The target is tRNA-specific adenosine deaminase from Corynebacterium: MTDNLTDNAGLTETDLGFLRRAIELSEESKQRGRHPFAALVVDADGVVLSAKGNNSMPPEGDPTQHAELTAAAEAATKRMLEELAGATLYTSAEPCVMCTGAVYWTGIGRIVYALSEKKLATLTGDDPENPTFDLPCREVAARGQRVIEIHGPALEDEAAAPHLGFWRPTEG

The starting design is a minibinder of 63 residues: QKFSEREMQELLRLLQAAIRDAADAGDEERARRAAEVFRRLYYKGDLSPDDIEFVAELRRARR

Here is the predicted structure of the unmutated complex.
């Protein structure tokens, strides 16, 4: 494990515990034949409101059903908008523009992500199953009319493990 | 080989059921194999000869 990882900056042990739970769920998603992504939403009191794996492939799911999006959507059915301002989305990988938007619209106040999109891209390459935007979630959030607190990357080696050997880029 | 839209939908449903059944049975290798065939079909629209044989086996097993 290298010293240049910044995965613990501003994170509590509780945060790391939930983030490891998201990483565990991403491996479970892979074991069920899905992309290895997972997220959970936890309220200010530590109650898990939602835990979701990837469901992006028809007919069971659709390409918009990223783990973060569906976790945020479910949490929004369980709490008032004001209450979600104190909630955290924990996700195994940095949310894309779509999922960052879902956090924004649901009122969730905090994102903690493990695997950065930049590091994920080194694993996925040009695999058409996961064409990335190369657009950091912090840049997306900065354009909104409210603050979303964002922490990550963290625990990147642990978070990358489910992705090793999973993607099929065309380059050697 | 190319598939009609109706054939594509039927194959994707068959493969998703195979993935679910294998995962529920703890057969990780079969779940992984079925998932790889599903992903190739869904994202690339075709199957290798070995994948076609795998699908044929699935059809025989499911009536």
């Amino acid at each position: 494990m290298t010293d240049n990882l910044t995965d613990n900056a501003g994170l509590t042990e509780t945060d790391l515990g939930f983030l490891r739970r998201a990483i565990e769920l991403s491996e479970e998603s892979k074991q069920r034949g899905r992309h290895p992504f997972a997220a959970l939403v936890v309220d200010a009191d530590g109650v898990v409101l939602s835990a979701k794996g990837n469901n992006s492939m028809p007919p069971e799911g659709d390409p918009t059903q990223h783990a973060e999006l569906t976790a945020a959507a479910e949490a929004a059915t369980k709490r008032m908008l004001e209450e979600l301002a104190g909630a955290t989305l924990y996700t195994s990988a940095e949310p894309c523009v779509m999922c960052t938007g879902a956090v924004y619209w649901t009122g969730i106040g905090r994102i903690v992500y493990a695997l950065s999109e930049k590091k994920l891209a080194t694993l996925t390459g040009d695999d058409p199953e996961n064409p990335t935007f190369d657009l950091p979630c912090r840049e997306v959030a900065a354009r909104g009319q409210r603050v979303i607190e964002i922490h990550g990357p963290a625990l990147e080696d642990e978070a990358a493990a489910p992705h090793l050997g999973f993607w099929r880029p065309t380059e050697g | 080989q190319k598939f009609s839209e109706r054939e594509m939908q039927e194959l994707l449903r068959l493969l998703q059921a195979a993935i679910r059944d294998a995962a529920d049975a703890g057969d990780e290798e079969r779940a992984r194999r079925a998932a790889e065939v599903f992903r190739r079909l869904y994202y690339k629209g075709d199957l290798s000869p070995d994948d076609i044989e795998f699908v044929a086996e699935l059809r025989r097993a499911r009536r």

The site on the target comprises a helix end and its adjoining loop (K30 to H35), a proline-rich loop (S56 to P63), and further loop residues D127 to E129, F166 and R168. All structures and outcomes here are computed, with changes in binding reflecting a model's assessment of the interface rather than a measurement. Each step makes replacements in the parent sequence, the best binder so far, beginning with a design that the model cannot place reliably on the target.

Which way does affinity move with A35T and Y43K, both in the binder's second helix? Downward, the model predicts. Neither this variant nor the start has a dependable position on the target, so contacts cannot explain the drop. Both replacements are discarded.

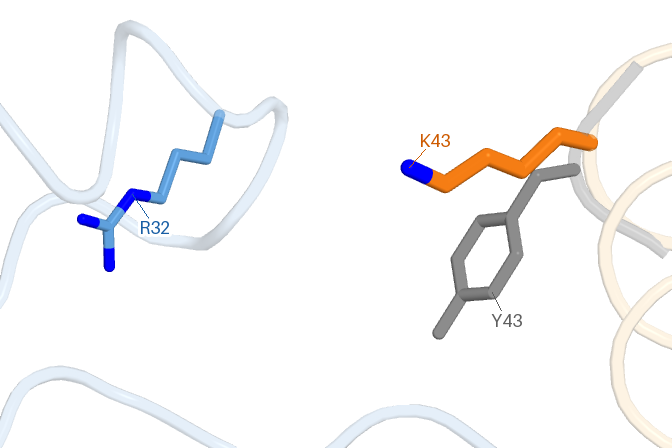
Y43K is shown near target R32, with the old binder laid onto the new pose, the old side chain gray, the new one orange and the target blue. Each close-up shows one of several predicted models, with close polar atoms joined by dashes; some don't hold up in repeat predictions, and the text doesn't count them.

Are L12F in the first helix and Y43L in the second harmful or helpful to the complex? Harmful, by prediction. The binder's placement remains uncertain, leaving no contacts to interpret, and the starting design stays the parent sequence.

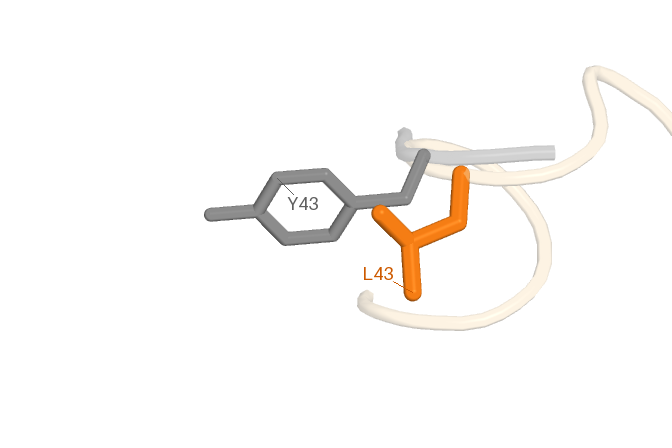
Y43L is shown with the old binder laid onto the new pose and no target residue near enough to draw.

Is it true that I19T, R32M and F38H would impair recognition of the target? No, predicted recognition improves, and the binder now takes a defined position. On its first helix, T19 grazes target R32. On its second, M32 rests against target K30 and Q31, while H38 lies against target M57 and hydrogen bonds to the backbone of P58. Removing a positive charge beside a basic patch may help, as may a ring that can hydrogen bond, but the effects cannot be separated. All three replacements are kept.

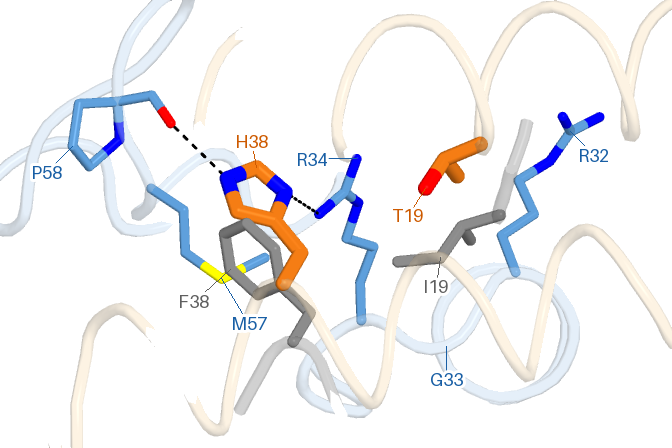
F38H and I19T are shown with target R32, G33, R34, M57 and P58.

Is E36R a gain, a loss or neutral for binding? A predicted gain, and it joins the parent sequence. The glutamate, on the second helix, has no lasting target contact, whereas the arginine sits near target R168. Like charges should repel, so this contact does not explain the improvement.

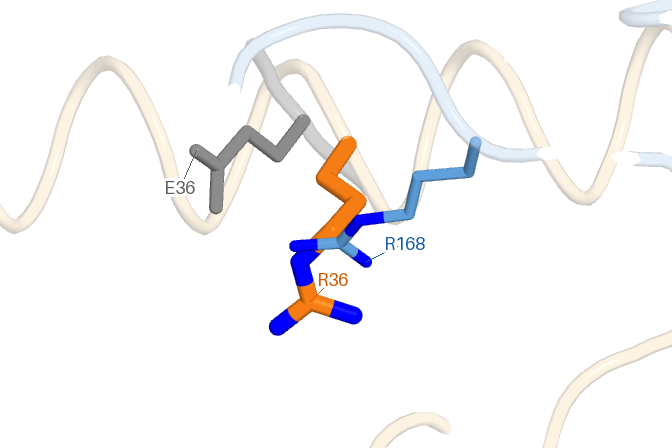
E36R is shown with target R168.

Could R20H and R36D give the binder a tighter hold? No, the modelled hold is looser, and neither is kept. Binder R20, on the first helix, forms a salt bridge with target E60, where the shorter, mostly uncharged histidine makes a hydrogen bond. Binder D36 finds no steady partner. Losing the charge pair may hurt, as may returning position 36 to an acid.

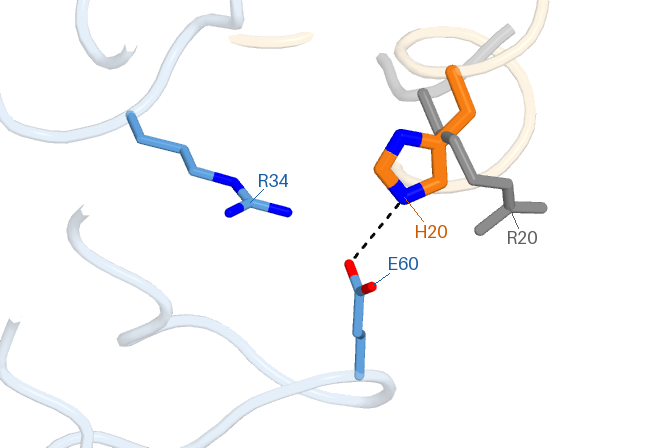
R20H is shown with target R34 and E60.

Does Q16L affect how the binder binds? It seems to: predicted binding weakens sharply, so the glutamine stays. From the first helix, Q16 hydrogen bonds to the backbone of target M57 and E60 and nestles against P59 and E60. With leucine, the binder can no longer be placed reliably. A branched, nonpolar side chain may fit poorly against this loop's polar backbone.

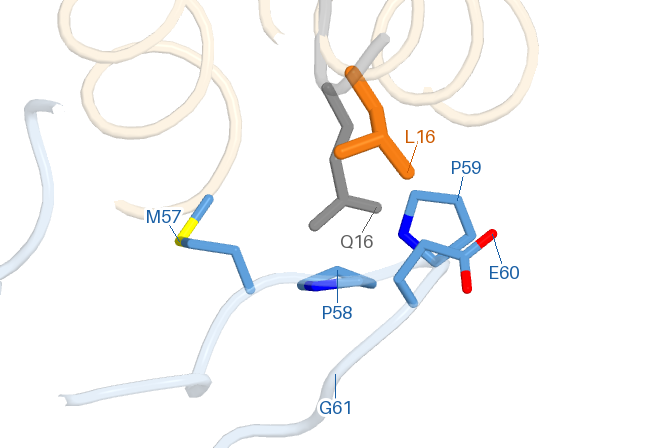
Q16L is shown with the target loop from M57 to G61.

In which direction does R39Y move affinity? Steeply downward in the prediction, and it is rejected. Binder R39 reaches from the second helix to lie against target H35, M57, E129 and F166, hydrogen bonding to the backbone of G33 and forming a salt bridge with E129. The tyrosine variant has no trustworthy placement. A rigid, neutral ring probably cannot supply arginine's combination of flexibility, charge and hydrogen bonding.

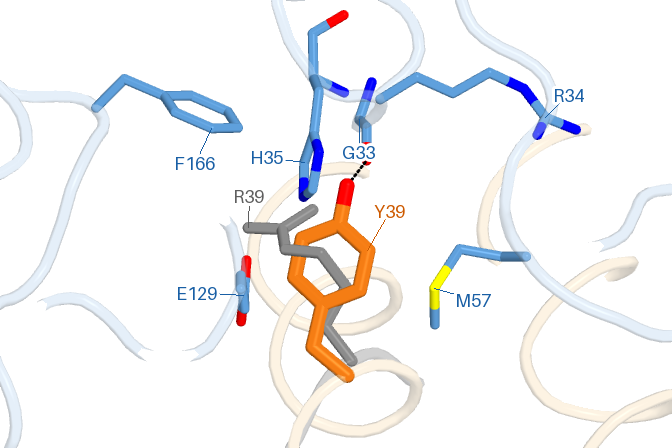
R39Y is shown with target G33, R34, H35, M57, E129 and F166.

Do E28P and K44R harm or help the complex? They are predicted to help, and both are carried forward. Position 28, early in the second helix where proline is often tolerated, touches target Q31 before and after. Binder K44 only brushes target E171, while R44 settles against P128 and hydrogen bonds to the backbone of R168. Arginine's broad hydrogen-bonding tip is a plausible cause, though the proline may contribute too.

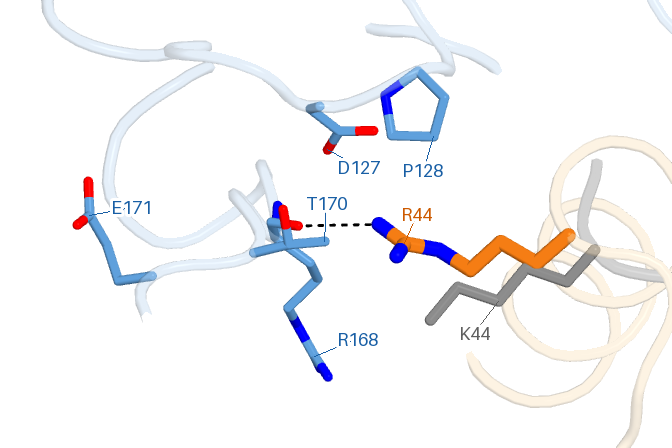
K44R is shown with target D127, P128, R168, T170 and E171.

Would it be true to say that R13E and R39G impair recognition? Yes, predicted recognition suffers greatly, and the parent sequence stands. On the first helix, E13 sits more closely against target P59 than R13 does. G39, however, lacks arginine's salt bridge and hydrogen bond and only skims target M57 and E129. Elsewhere, the salt bridge from binder D24 to target R32 disappears, and new contacts, including one from binder R44 to target D127, do not compensate. The missing side chain at 39 is the likelier cause.

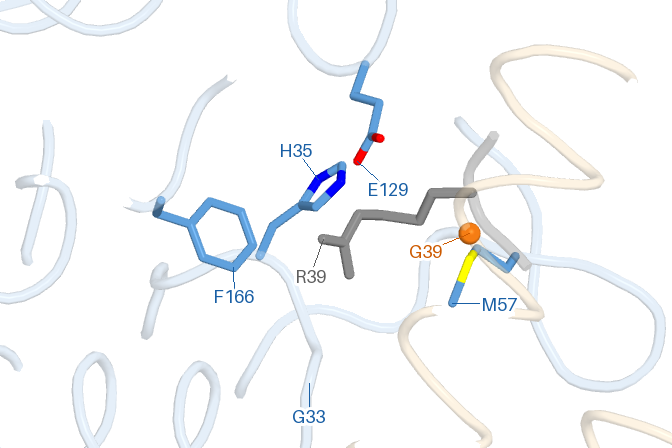
R39G is shown with target G33, H35, M57, E129 and F166.

Should A23E with Y42L count as gain, loss or neutral? A large computed loss, so both are dropped. On the first helix, A23 lies against target R32, whereas E23 pairs with target R34, and the neighbouring salt bridge from binder D24 to target R32 is lost. On the second helix, Y42 covers target M57, P58 and P63, but the smaller leucine misses P63. Either change could be responsible, and a new salt bridge evidently guarantees no improvement.

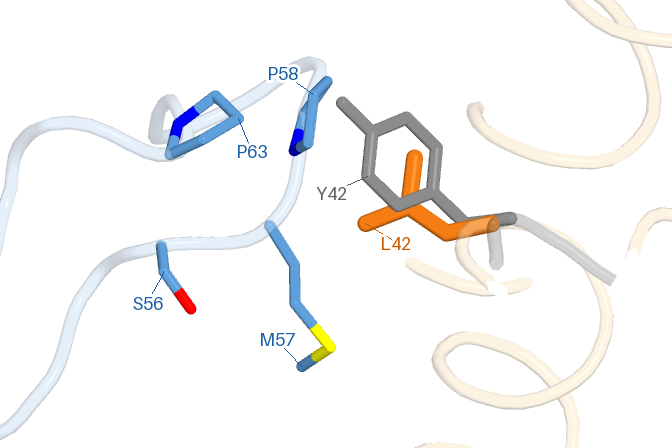
Y42L is shown with target S56, M57, P58 and P63.

Might R39Y together with Y43H tighten the binder's hold? No, the predicted hold is much looser, and neither is retained. Y39 still meets target H35, M57 and E129, but without the salt bridge, the hydrogen bond to G33 or the contact with F166. H43 gives up tyrosine's contacts with target P128 and E129, and binder R44 lets go of target P128 and R168. Taken with R39Y alone, this suggests that bulk is not enough at position 39.

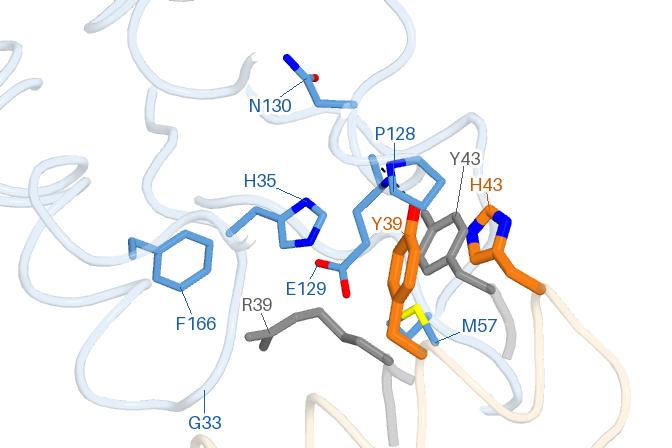
R39Y and Y43H are shown with target G33, H35, M57, P128, E129, N130 and F166.

Do Q9E and A35G make a difference to binding? Apparently so: predicted binding improves greatly, and both enter the parent sequence. Position 9, on the first helix, has no steady target contact in either form. Binder A35 presses on target G33, which G35 only just reaches, while binder T19 now meets G33 and binder A31 meets target R32. Removing a methyl group may let both helices settle closer, although an indirect effect of E9 cannot be excluded.

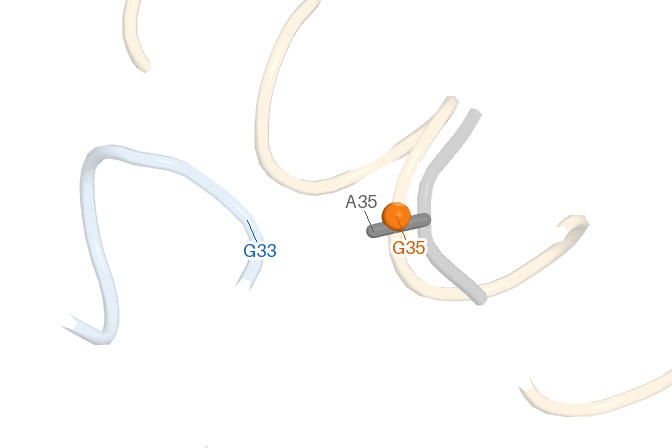
A35G is shown with target G33.

Where does affinity go with A23G, M32F and R36M? Downward, as modelled, and all three are set aside. G23 trades alanine's packing against target R32 for a backbone hydrogen bond to it. F32 lies against target F166, abandoning methionine's contacts with K30 and Q31, and M36 just brushes target R168. Lost packing along the target helix may outweigh any relief from removing the like charge at binder position 36.

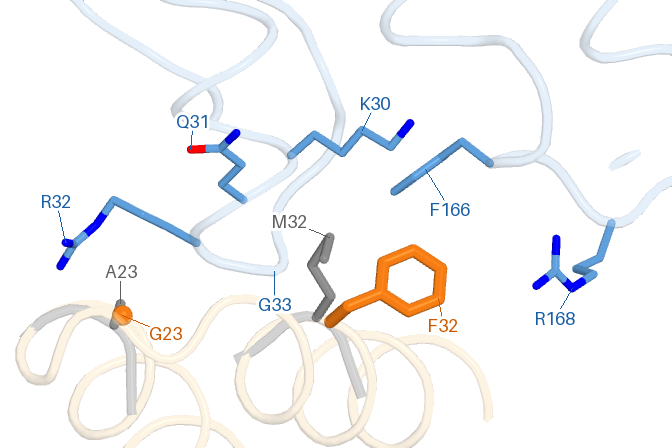
M32F and A23G are shown with target K30, Q31, R32, G33, F166 and R168.

Is the pair E10R and H38F helpful or harmful? Harmful in the model, so the parent sequence is unchanged. Position 10, on the first helix, has no steady partner either way. F38 touches target M57 and P58 but cannot make histidine's hydrogen bond to the P58 backbone. Binder Q16 also shifts a backbone hydrogen bond from target E60 to P58, and binder Y42 loses target M57. This points to a preference for a polar ring at 38, without isolating it.

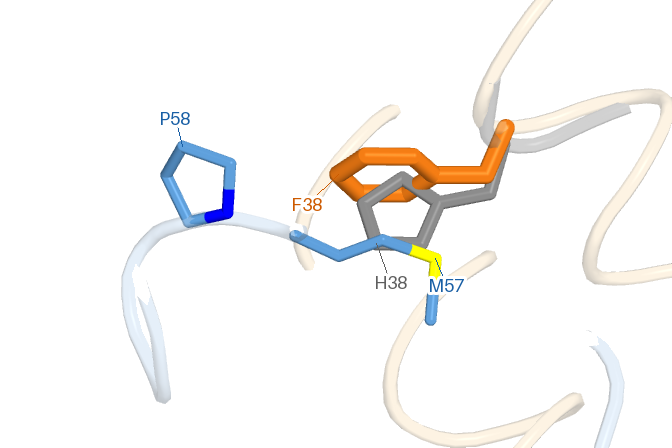
H38F is shown with target M57 and P58.

Is it true that Q16A would impair recognition? No, predicted recognition stays about steady, and the parent sequence keeps Q16. Alanine loses the hydrogen bonds to the backbone of target M57 and E60 and only lightly touches P58, P59 and E60. Those bonds therefore seem dispensable in this design, and the earlier loss with leucine more likely reflects poorly fitting nonpolar bulk.

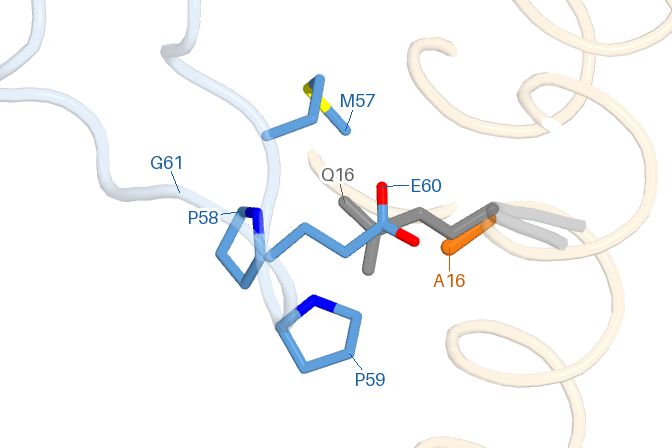
Q16A is shown with the target loop from M57 to G61.

Is R13K best described as gain, loss or neutral? Neutral, by prediction, and it is not adopted. Both side chains are long and positive, and both make only glancing contact with target P59, as might be expected at the rim of an interface.

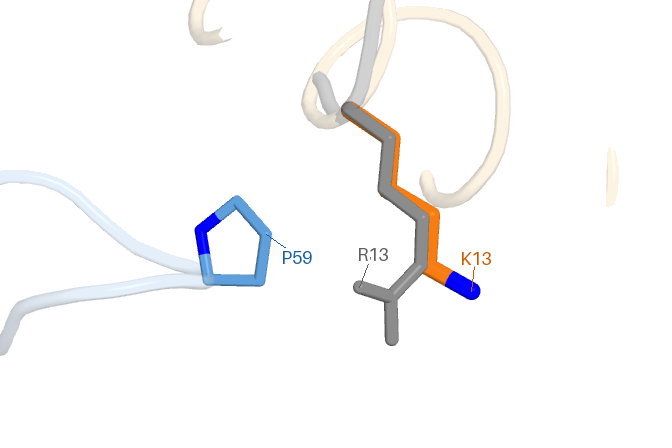
R13K is shown with target P59.

The best design overall carries Q9E, I19T, E28P, R32M, A35G, E36R, F38H and K44R, and its confidently predicted interface is far better than that of the start: QKFSEREMEELLRLLQAATRDAADAGDPERAMRAGRVHRRLYYRGDLSPDDIEFVAELRRARR

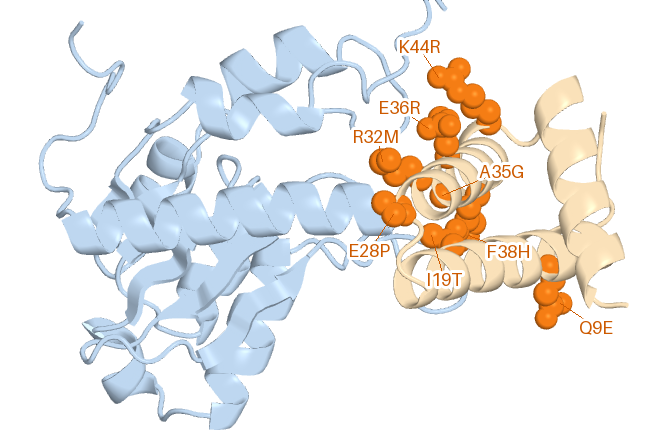
The final complex is shown with the target pale blue, the binder pale orange and the side chains that differ from the start as orange spheres.

Against this target, the predictions most clearly favor arginine at binder position 39, where it packs among target H35, M57 and F166, bonds to the G33 backbone and pairs with E129. Along the target's proline-rich loop, they favor a hydrogen-bonding ring at binder position 38, a large aromatic at 42 and a positive charge at 20 opposite target E60, while 16 can be glutamine or alanine. Binder Y43 and R44 extend the interface to target E129, P128 and the R168 backbone. Around the target's helix end, the favored binder has small residues (T19, A23, A31 and G35), a flexible M32, and D24 paired with target R32. Arginine is also preferred at binder position 36, for no reason the contacts reveal.

The predictions disfavor tyrosine at binder position 39 and leucine at 16. Less certainly, since these come only in combination with other replacements, they also disfavor glycine at 39, smaller side chains at 42 and 43, phenylalanine at 32 or 38, and glutamate or glycine at 23.